# Reshaping a nanobody against a Bosea TIGR02301 family protein

The target, a TIGR02301 family protein from Bosea, or possibly one domain of it: MRLAIVIAFALASPALAQTQTQQNVMTHIARVVALSNKCAALKPNNMILGILMRQHGINLERQPYSDFVVGKGGEYAREIAPLDTAAACAMGRKLYGKAGEKVPDLLRD

The starting nanobody (VHH): QVQLVETGGGLVQPGGSLRLSCTASGFFFRFFPMTWYRQAPGKQRELVAVIDPFLRTTNYTDSVRGRFTISRDNTKNMVYLQMNSLKPEDTAVYYCNVRRSDSWGQGTQVTVSS

Predicted complex (target, then binder):
Amino acid sequence: MRLAIVIAFALASPALAQTQTQQNVMTHIARVVALSNKCAALKPNNMILGILMRQHGINLERQPYSDFVVGKGGEYAREIAPLDTAAACAMGRKLYGKAGEKVPDLLRD
Amino acid sequence: QVQLVETGGGLVQPGGSLRLSCTASGFFFRFFPMTWYRQAPGKQRELVAVIDPFLRTTNYTDSVRGRFTISRDNTKNMVYLQMNSLKPEDTAVYYCNVRRSDSWGQGTQVTVSS
Repeated sequence: MRLAIVIAFALASPALAQTQTQQNVMTHIARVVALSNKCAALKPNNMILGILMRQHGINLERQPYSDFVVGKGGEYAREIAPLDTAAACAMGRKLYGKAGEKVPDLLRD
Repeated sequence: QVQLVETGGGLVQPGGSLRLSCTASGFFFRFFPMTWYRQAPGKQRELVAVIDPFLRTTNYTDSVRGRFTISRDNTKNMVYLQMNSLKPEDTAVYYCNVRRSDSWGQGTQVTVSS
């Protein structure tokens, strides 16, 4: 039990390491941006995104946050590349719209 | 606050080349498509070229395809427009912008004339 707790704690410890919560938040930010890049009708909600970044200590202009979020954006951009605009807009509204299934209100018409 | 500074314009003969530069700040440059526009006297601003931030794919308006090349340097927050085989109809003020920004720089004048 103590060894498993130490391993989990060590994964969160270095200043260059990100917490799992920070990685989850940055992954959603990256997906929100990638979707809005494919769907001109949807805009990132910069106010809520800013609040999330401040709450979780994320500074996208500094490493390791900068490379992590751009890497996740590229990953997702490749994944959604086959979608046409209408499908990307529908996905963006479903996942991140006002009642979004992943995180509400990160994308808005 | 978004800030965009265009440089590299000038007077050039038909068939000549110019390379425009754009320095961008006030937003997370690496996330967003960057676009060159141009505006000739008495005309509306028109899209010239766009470059994707993630896939680096490019697209061009038909009148410049094959002659102009958009590129970006994410480490310097810069966007470039290499303009080859310039024609008098390319004469305009050139602007860069980030998608969905209402902020514009002063632009850089390109004049193609004998």

The site is mostly helical. One stretch of the target presents V33, A34, S36 and N37, then runs into a loop from C39 to P44, with N46 just beyond. Another helix presents S66, V69, V70, G73, G74, A77 and R78, while M53, L60 and E61 extend the surface. The starting nanobody has no well-defined position on the target.

All structures and binding effects here come from computation rather than experiment, and may be mistaken. Residues are numbered sequentially along each chain, without an antibody numbering scheme. Each variant is built on, and compared with, the best design so far, called the parent sequence.

## R56G

Replacing this CDR2 arginine with glycine leaves computed binding essentially unchanged. G56 makes no lasting contact with the target, and the long, charged side chain appears dispensable. The starting design remains the parent sequence.

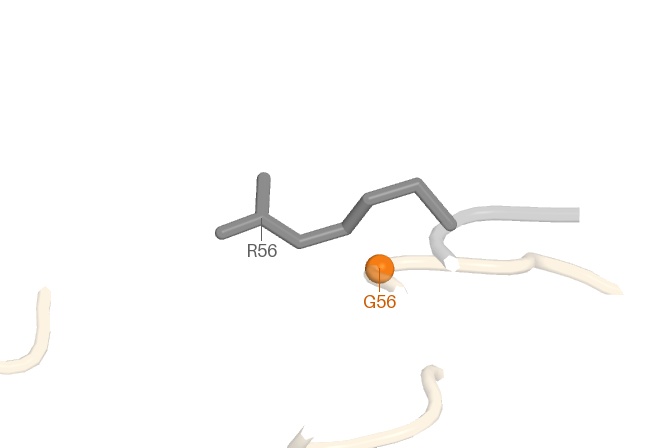
R56G, with no target residue near enough to draw; close-ups show the old side chain in gray, the new one in orange and target residues in blue. Each close-up shows one of several predicted models, with close polar atoms joined by dashes; the text counts only contacts that most of the models share.

## L55N

The CDR2 variant L55N is a poorer predicted binder and is dropped. Neither it nor the parent sequence can be placed reliably, so contacts cannot explain why a polar amide does worse here than a hydrophobic leucine.

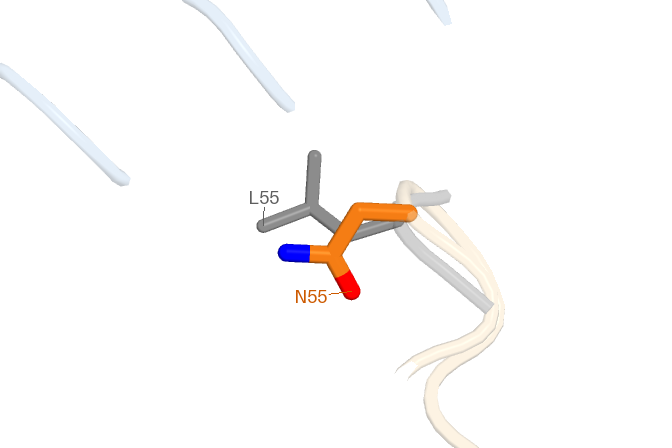
L55N, with the old binder laid onto the new pose and no target residue near enough to draw.

## P33N

With P33N in CDR1, computed binding goes up, and this becomes the parent sequence. The nanobody now has a defined position, with its N33 lying against target N37 and hydrogen bonds involving the backbone of each residue. Proline lacks an amide hydrogen and restricts the main chain, so removing it may matter as much as adding asparagine.

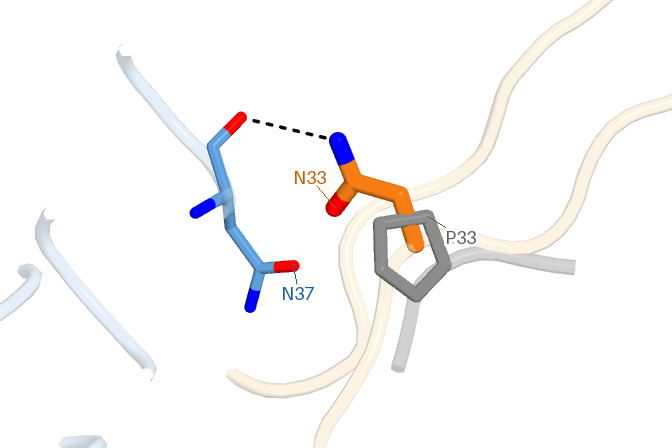
P33N beside target N37.

## R30P, F31N, P53W and R99I

This variant, with R30P and F31N in CDR1, P53W in CDR2 and R99I in CDR3, comes out far behind in the prediction. In the parent sequence, R30 hydrogen-bonds to target S66, and F31 rests against target V33, L60, V69 and V70, whereas P53 and R99 only graze the surface. The variant has no reliable placement and is discarded. Taking a phenyl ring off that hydrophobic patch is a plausible cause, though any of the replacements could contribute.

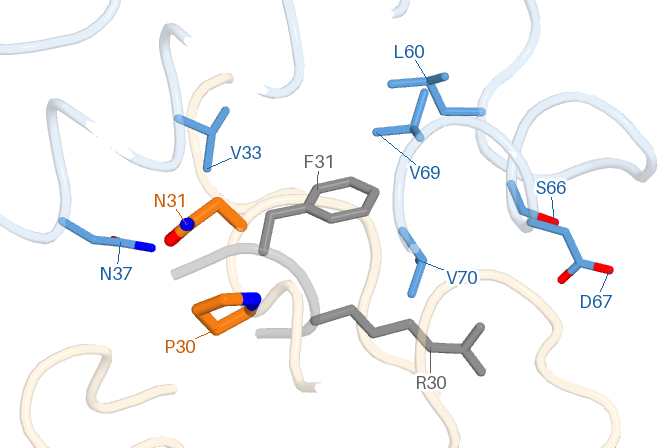
F31N and R30P among target V33, N37, L60, S66, V69 and V70.

## F27R, F31P, F32L and F54P

Computed binding drops sharply when F27R, F31P and F32L in CDR1 are combined with F54P in CDR2. Binder F27 has no regular partner, but the other rings do: F31 occupies its hydrophobic patch, F32 meets target V33 and P44, and F54 covers target V33, A34, V70, G73, G74 and A77. No convincing complex remains, probably because so much aromatic surface is gone, and the prolines may also distort the loops. The parent sequence stands.

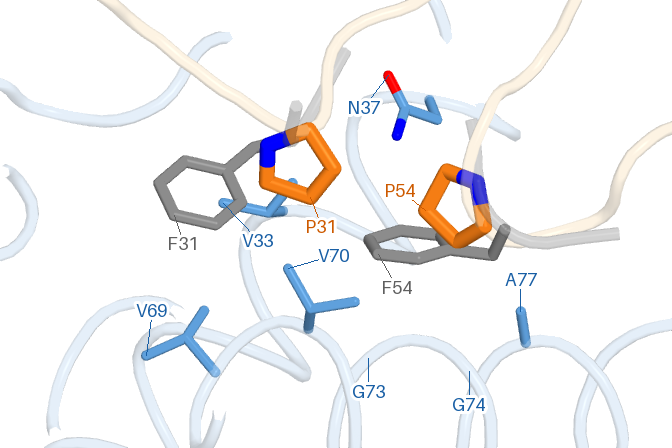
F54P and F31P laid onto the earlier design's pose, near target V33, N37, V70, G73, G74 and A77.

## F27Y, F31L, N33F and L55E

Together, F27Y, F31L and N33F in CDR1 and L55E in CDR2 are expected to reduce affinity greatly. The variant's position is uncertain, so only the old contacts offer clues. N33F puts a bulky ring where an amide meets target N37, F31L shrinks a well-packed side chain, and L55E adds charge where leucine lies against target A77 and R78. Any attraction to that arginine seems insufficient to rescue the set, which is not kept.

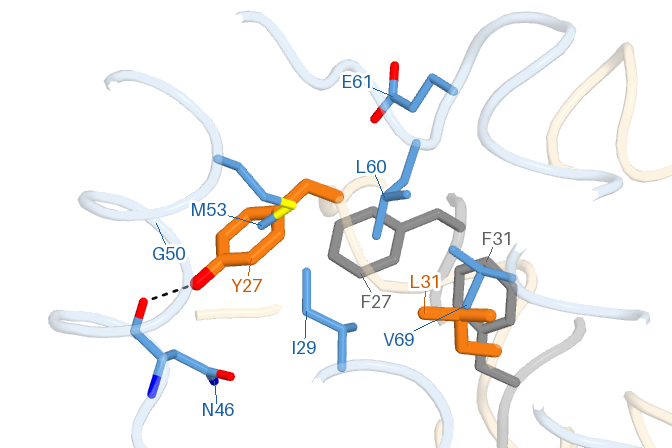
F31L and F27Y with target I29, N46, M53, L60, E61 and V69.

## F32T

On its own, F32T in CDR1 makes a poorer predicted binder, so phenylalanine stays. The ring spans target V33 and P44, and with threonine the nanobody no longer settles in a definite place. A short, branched, partly polar side chain probably cannot cover those nonpolar residues.

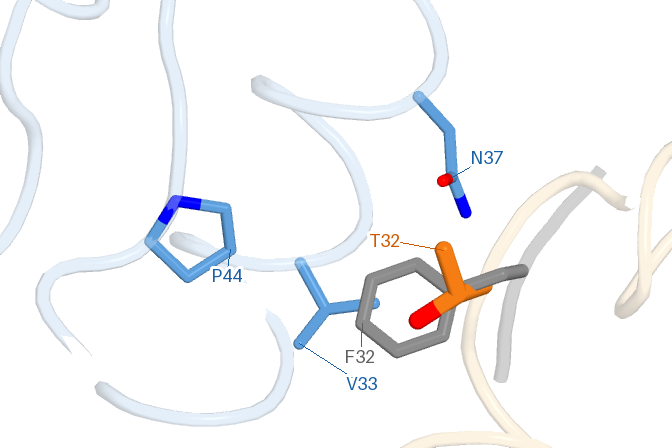
F32T near target V33, N37 and P44.

## F31E and F32L

Pairing F31E with F32L in CDR1 sends computed binding far down, and the variant is set aside. The complex again becomes ill-defined. In the old arrangement, glutamate would bring a charge among the target's valines and L60, while leucine would offer less surface to V33 and P44. Both look unfavorable, but their shares cannot be separated.

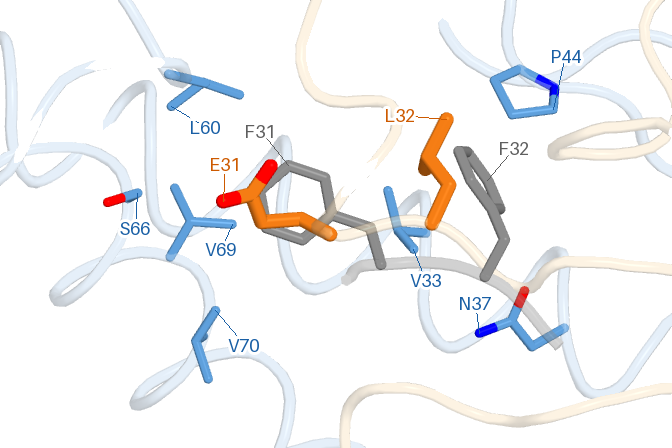
F31E and F32L with target V33, N37, P44, L60, V69 and V70.

## R56G, R99V, R100N and S101N

This variant, with R56G in CDR2 and R99V, R100N and S101N in CDR3, comes out ahead in the prediction and becomes the parent sequence. The old CDR3 arginines only brush the target around its loop. Now V99 sits against target A40, while N100 hydrogen-bonds to the A40 backbone and leans on target K43. Shorter, neutral side chains may approach this lysine-bearing loop more easily than arginines can. G56 and N101 have no persistent partners, and no single replacement can take the credit.

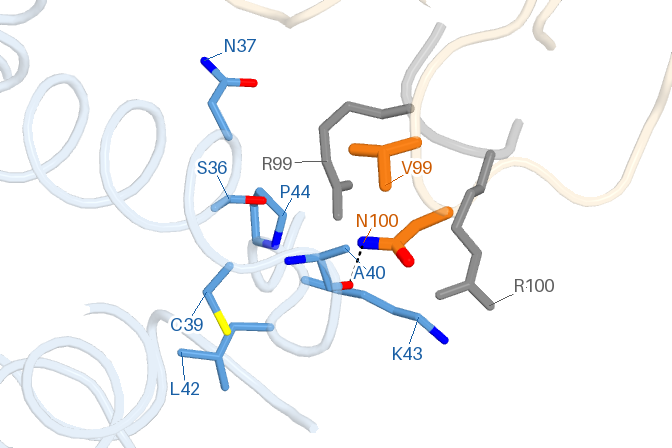
R100N and R99V beside target S36, N37, A40, K43 and P44.

## F28L, N33G, F54Y and L55V

Combining F28L and N33G in CDR1 with F54Y and L55V in CDR2 is expected to reduce affinity, and none is retained. L28 still touches target L60 and E61, but G33 keeps only its backbone hydrogen bond to N37. Y54 gains a hydrogen bond to target N37 while losing V33 and V70, and V55 loses A77 and R78. Elsewhere, binder R30 lets go of target S66 and D67, and binder N100 gains bonds to S36. The lost contacts seem to outweigh the new ones.

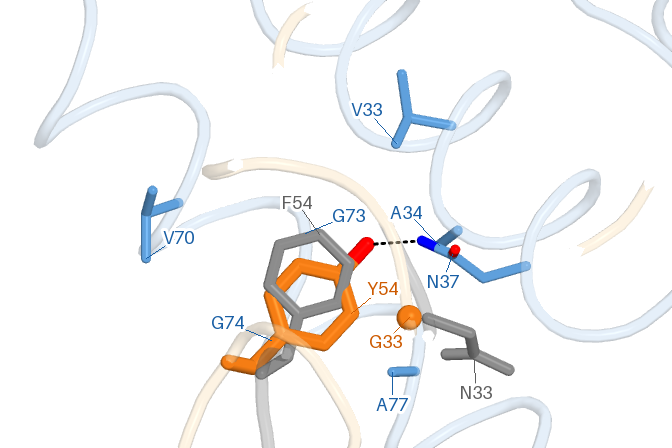
F54Y and N33G with target V33, A34, N37, V70, G73, G74 and A77.

## P53G

The CDR2 replacement P53G gives a better predicted binder and is carried forward. Proline only skims target N37, and glycine makes no consistent contact, so the benefit is probably indirect: a more flexible loop may let its neighbors settle. Binder F54 now reaches target V69, V99 reaches N37, and N33 bonds to the N37 side chain in place of its backbone. Binder R30 gives up its polar links to target S66 and D67.

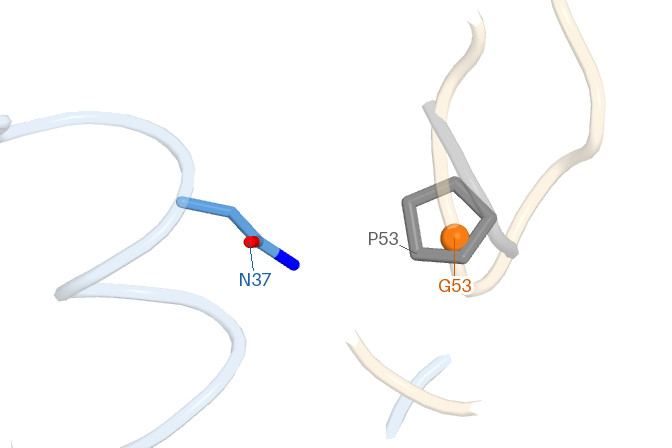
P53G beside target N37.

## R30I

Computed binding goes down with R30I in CDR1, so arginine stays. R30 rests on target V70 in the parent sequence, whereas isoleucine finds no stable partner, perhaps for lack of reach. Binder F27 picks up target N46, L49 and M53 while F28 loses E61, suggesting that the loop shifts without a net benefit.

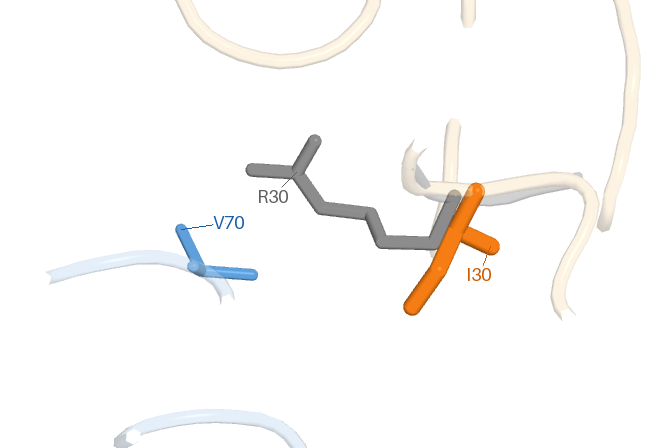
R30I near target V70.

## F28P and M34T

The CDR1 pair F28P and M34T falls behind in the prediction and is dropped. F28 covers target M53, L60 and E61, of which proline retains only L60. Binder R30 trades target V70 for a hydrogen bond to S66, and L55 loses G74 and R78. Reduced packing is a likely explanation, although position 34, which has no steady target contact either way, could act through the nanobody's fold.

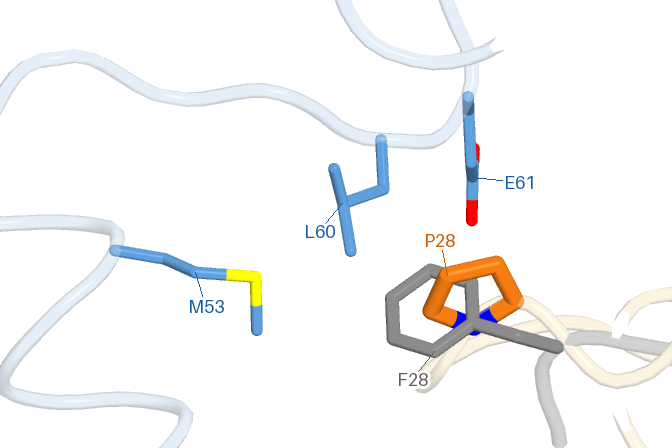
F28P with target M53, L60 and E61.

## F31W, F54P, N100D and D102N

With F31W in CDR1, F54P in CDR2, and N100D and D102N in CDR3, the nanobody is a much poorer predicted binder. It loses its defined position, and the parent sequence is kept. The replacements disturb both parts of the interface. On the helices, the F31 ring grows and the F54 ring disappears. At the loop, aspartate cannot donate the side-chain hydrogen bonds that N100 can offer to backbone carbonyls, and D102N removes a salt bridge to target K43. Which matters most is unresolved.

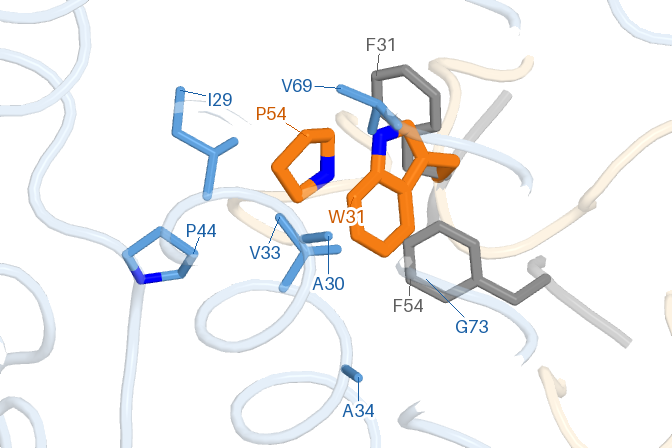
F31W and F54P with target A30, V33, A34, P44, V69 and G73.

## F32W and V99N

F32W in CDR1 and V99N in CDR3 are together expected to enhance affinity, and both enter the parent sequence. W32 keeps target V33 and P44 and extends to S36. N99 stays against target A40 while hydrogen-bonding to the backbones of S36, A40 and L42, as well as to the S36 side chain and K43. It takes over some of these partners from binder N100. A broader ring and an amide suited to exposed backbone both make chemical sense, but neither is tested alone.

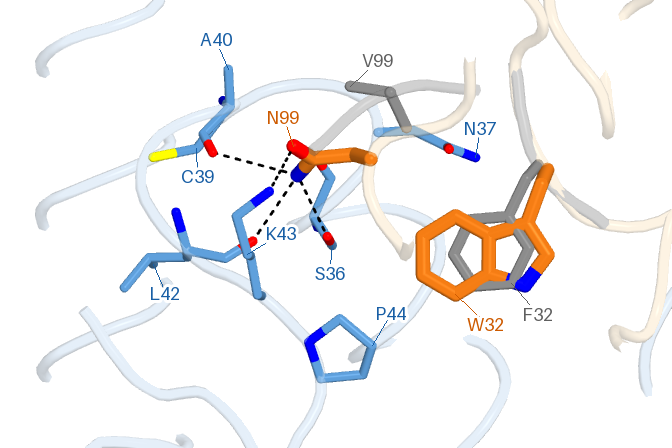
V99N and F32W with target S36, N37, A40, L42, K43 and P44.

## F28H and F54T

The variant carrying F28H in CDR1 and F54T in CDR2 comes out far behind in the prediction and is not kept. Histidine is more polar than the ring it replaces against target M53 and L60, and threonine is probably too small to span the surface from target V33 to A77. No dependable placement remains, consistent with at least one of these phenylalanines being an anchor.

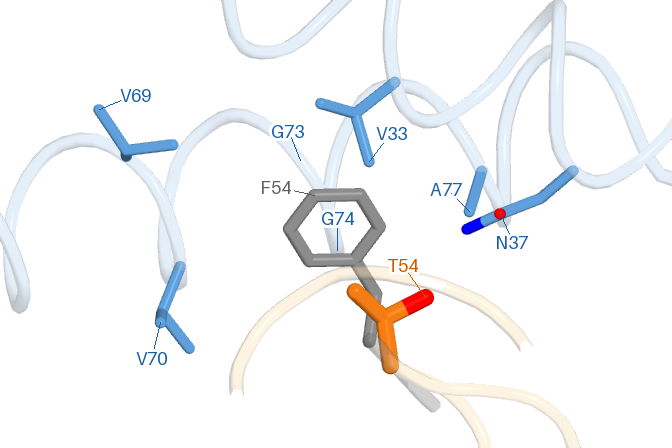
F54T near target V33, V69, V70, G73, G74 and A77.

## What this target wants from a binder

The best design carries F32W, N33 from P33N, P53G, R56G, N99 in place of the original arginine, R100N and S101N. It is a far better predicted binder than the start, with a confidently modelled interface.

Its sequence: QVQLVETGGGLVQPGGSLRLSCTASGFFFRFWNMTWYRQAPGKQRELVAVIDGFLGTTNYTDSVRGRFTISRDNTKNMVYLQMNSLKPEDTAVYYCNVNNNDSWGQGTQVTVSS

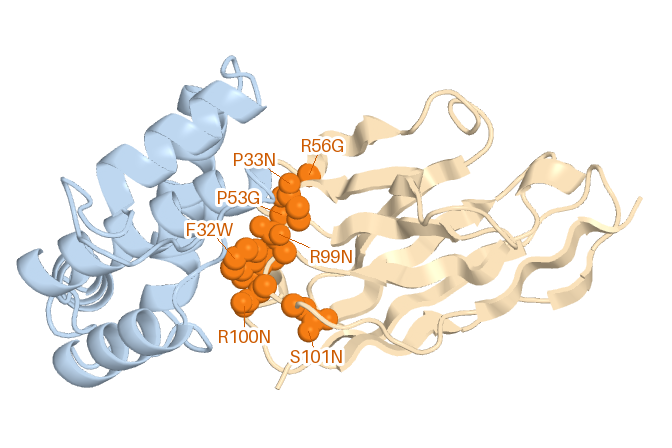
The whole final complex, with the target in pale blue, the binder in pale orange and side chains that differ from the start as orange spheres.

The predictions favor aromatic side chains over the target's nonpolar surface: binder F28 on M53 and L60, F31 on L60, V69 and V70, W32 between V33 and P44, and F54 across G73 and G74, where the absence of side chains leaves room for a ring. Of these, only position 32 is changed in isolation, so the case for the others rests on contacts and combined replacements. At the edges, the predictions prefer the binder's long R30 against target V70 and its hydrophobic L55 against A77 and R78.

For the polar part of the site they favor compact amides: binder N33 at target N37, N99 along the backbone from S36 to K43, and N100 by P44 and N46. Binder D102 supplies a negative charge for target K43, and glycine at binder position 53 appears to help indirectly.

The predictions argue against small, polar or charged substitutes for the rings, against proline at the contacting positions of CDR1 and CDR2, and, more tentatively, against CDR3 arginines facing the target's K43 loop.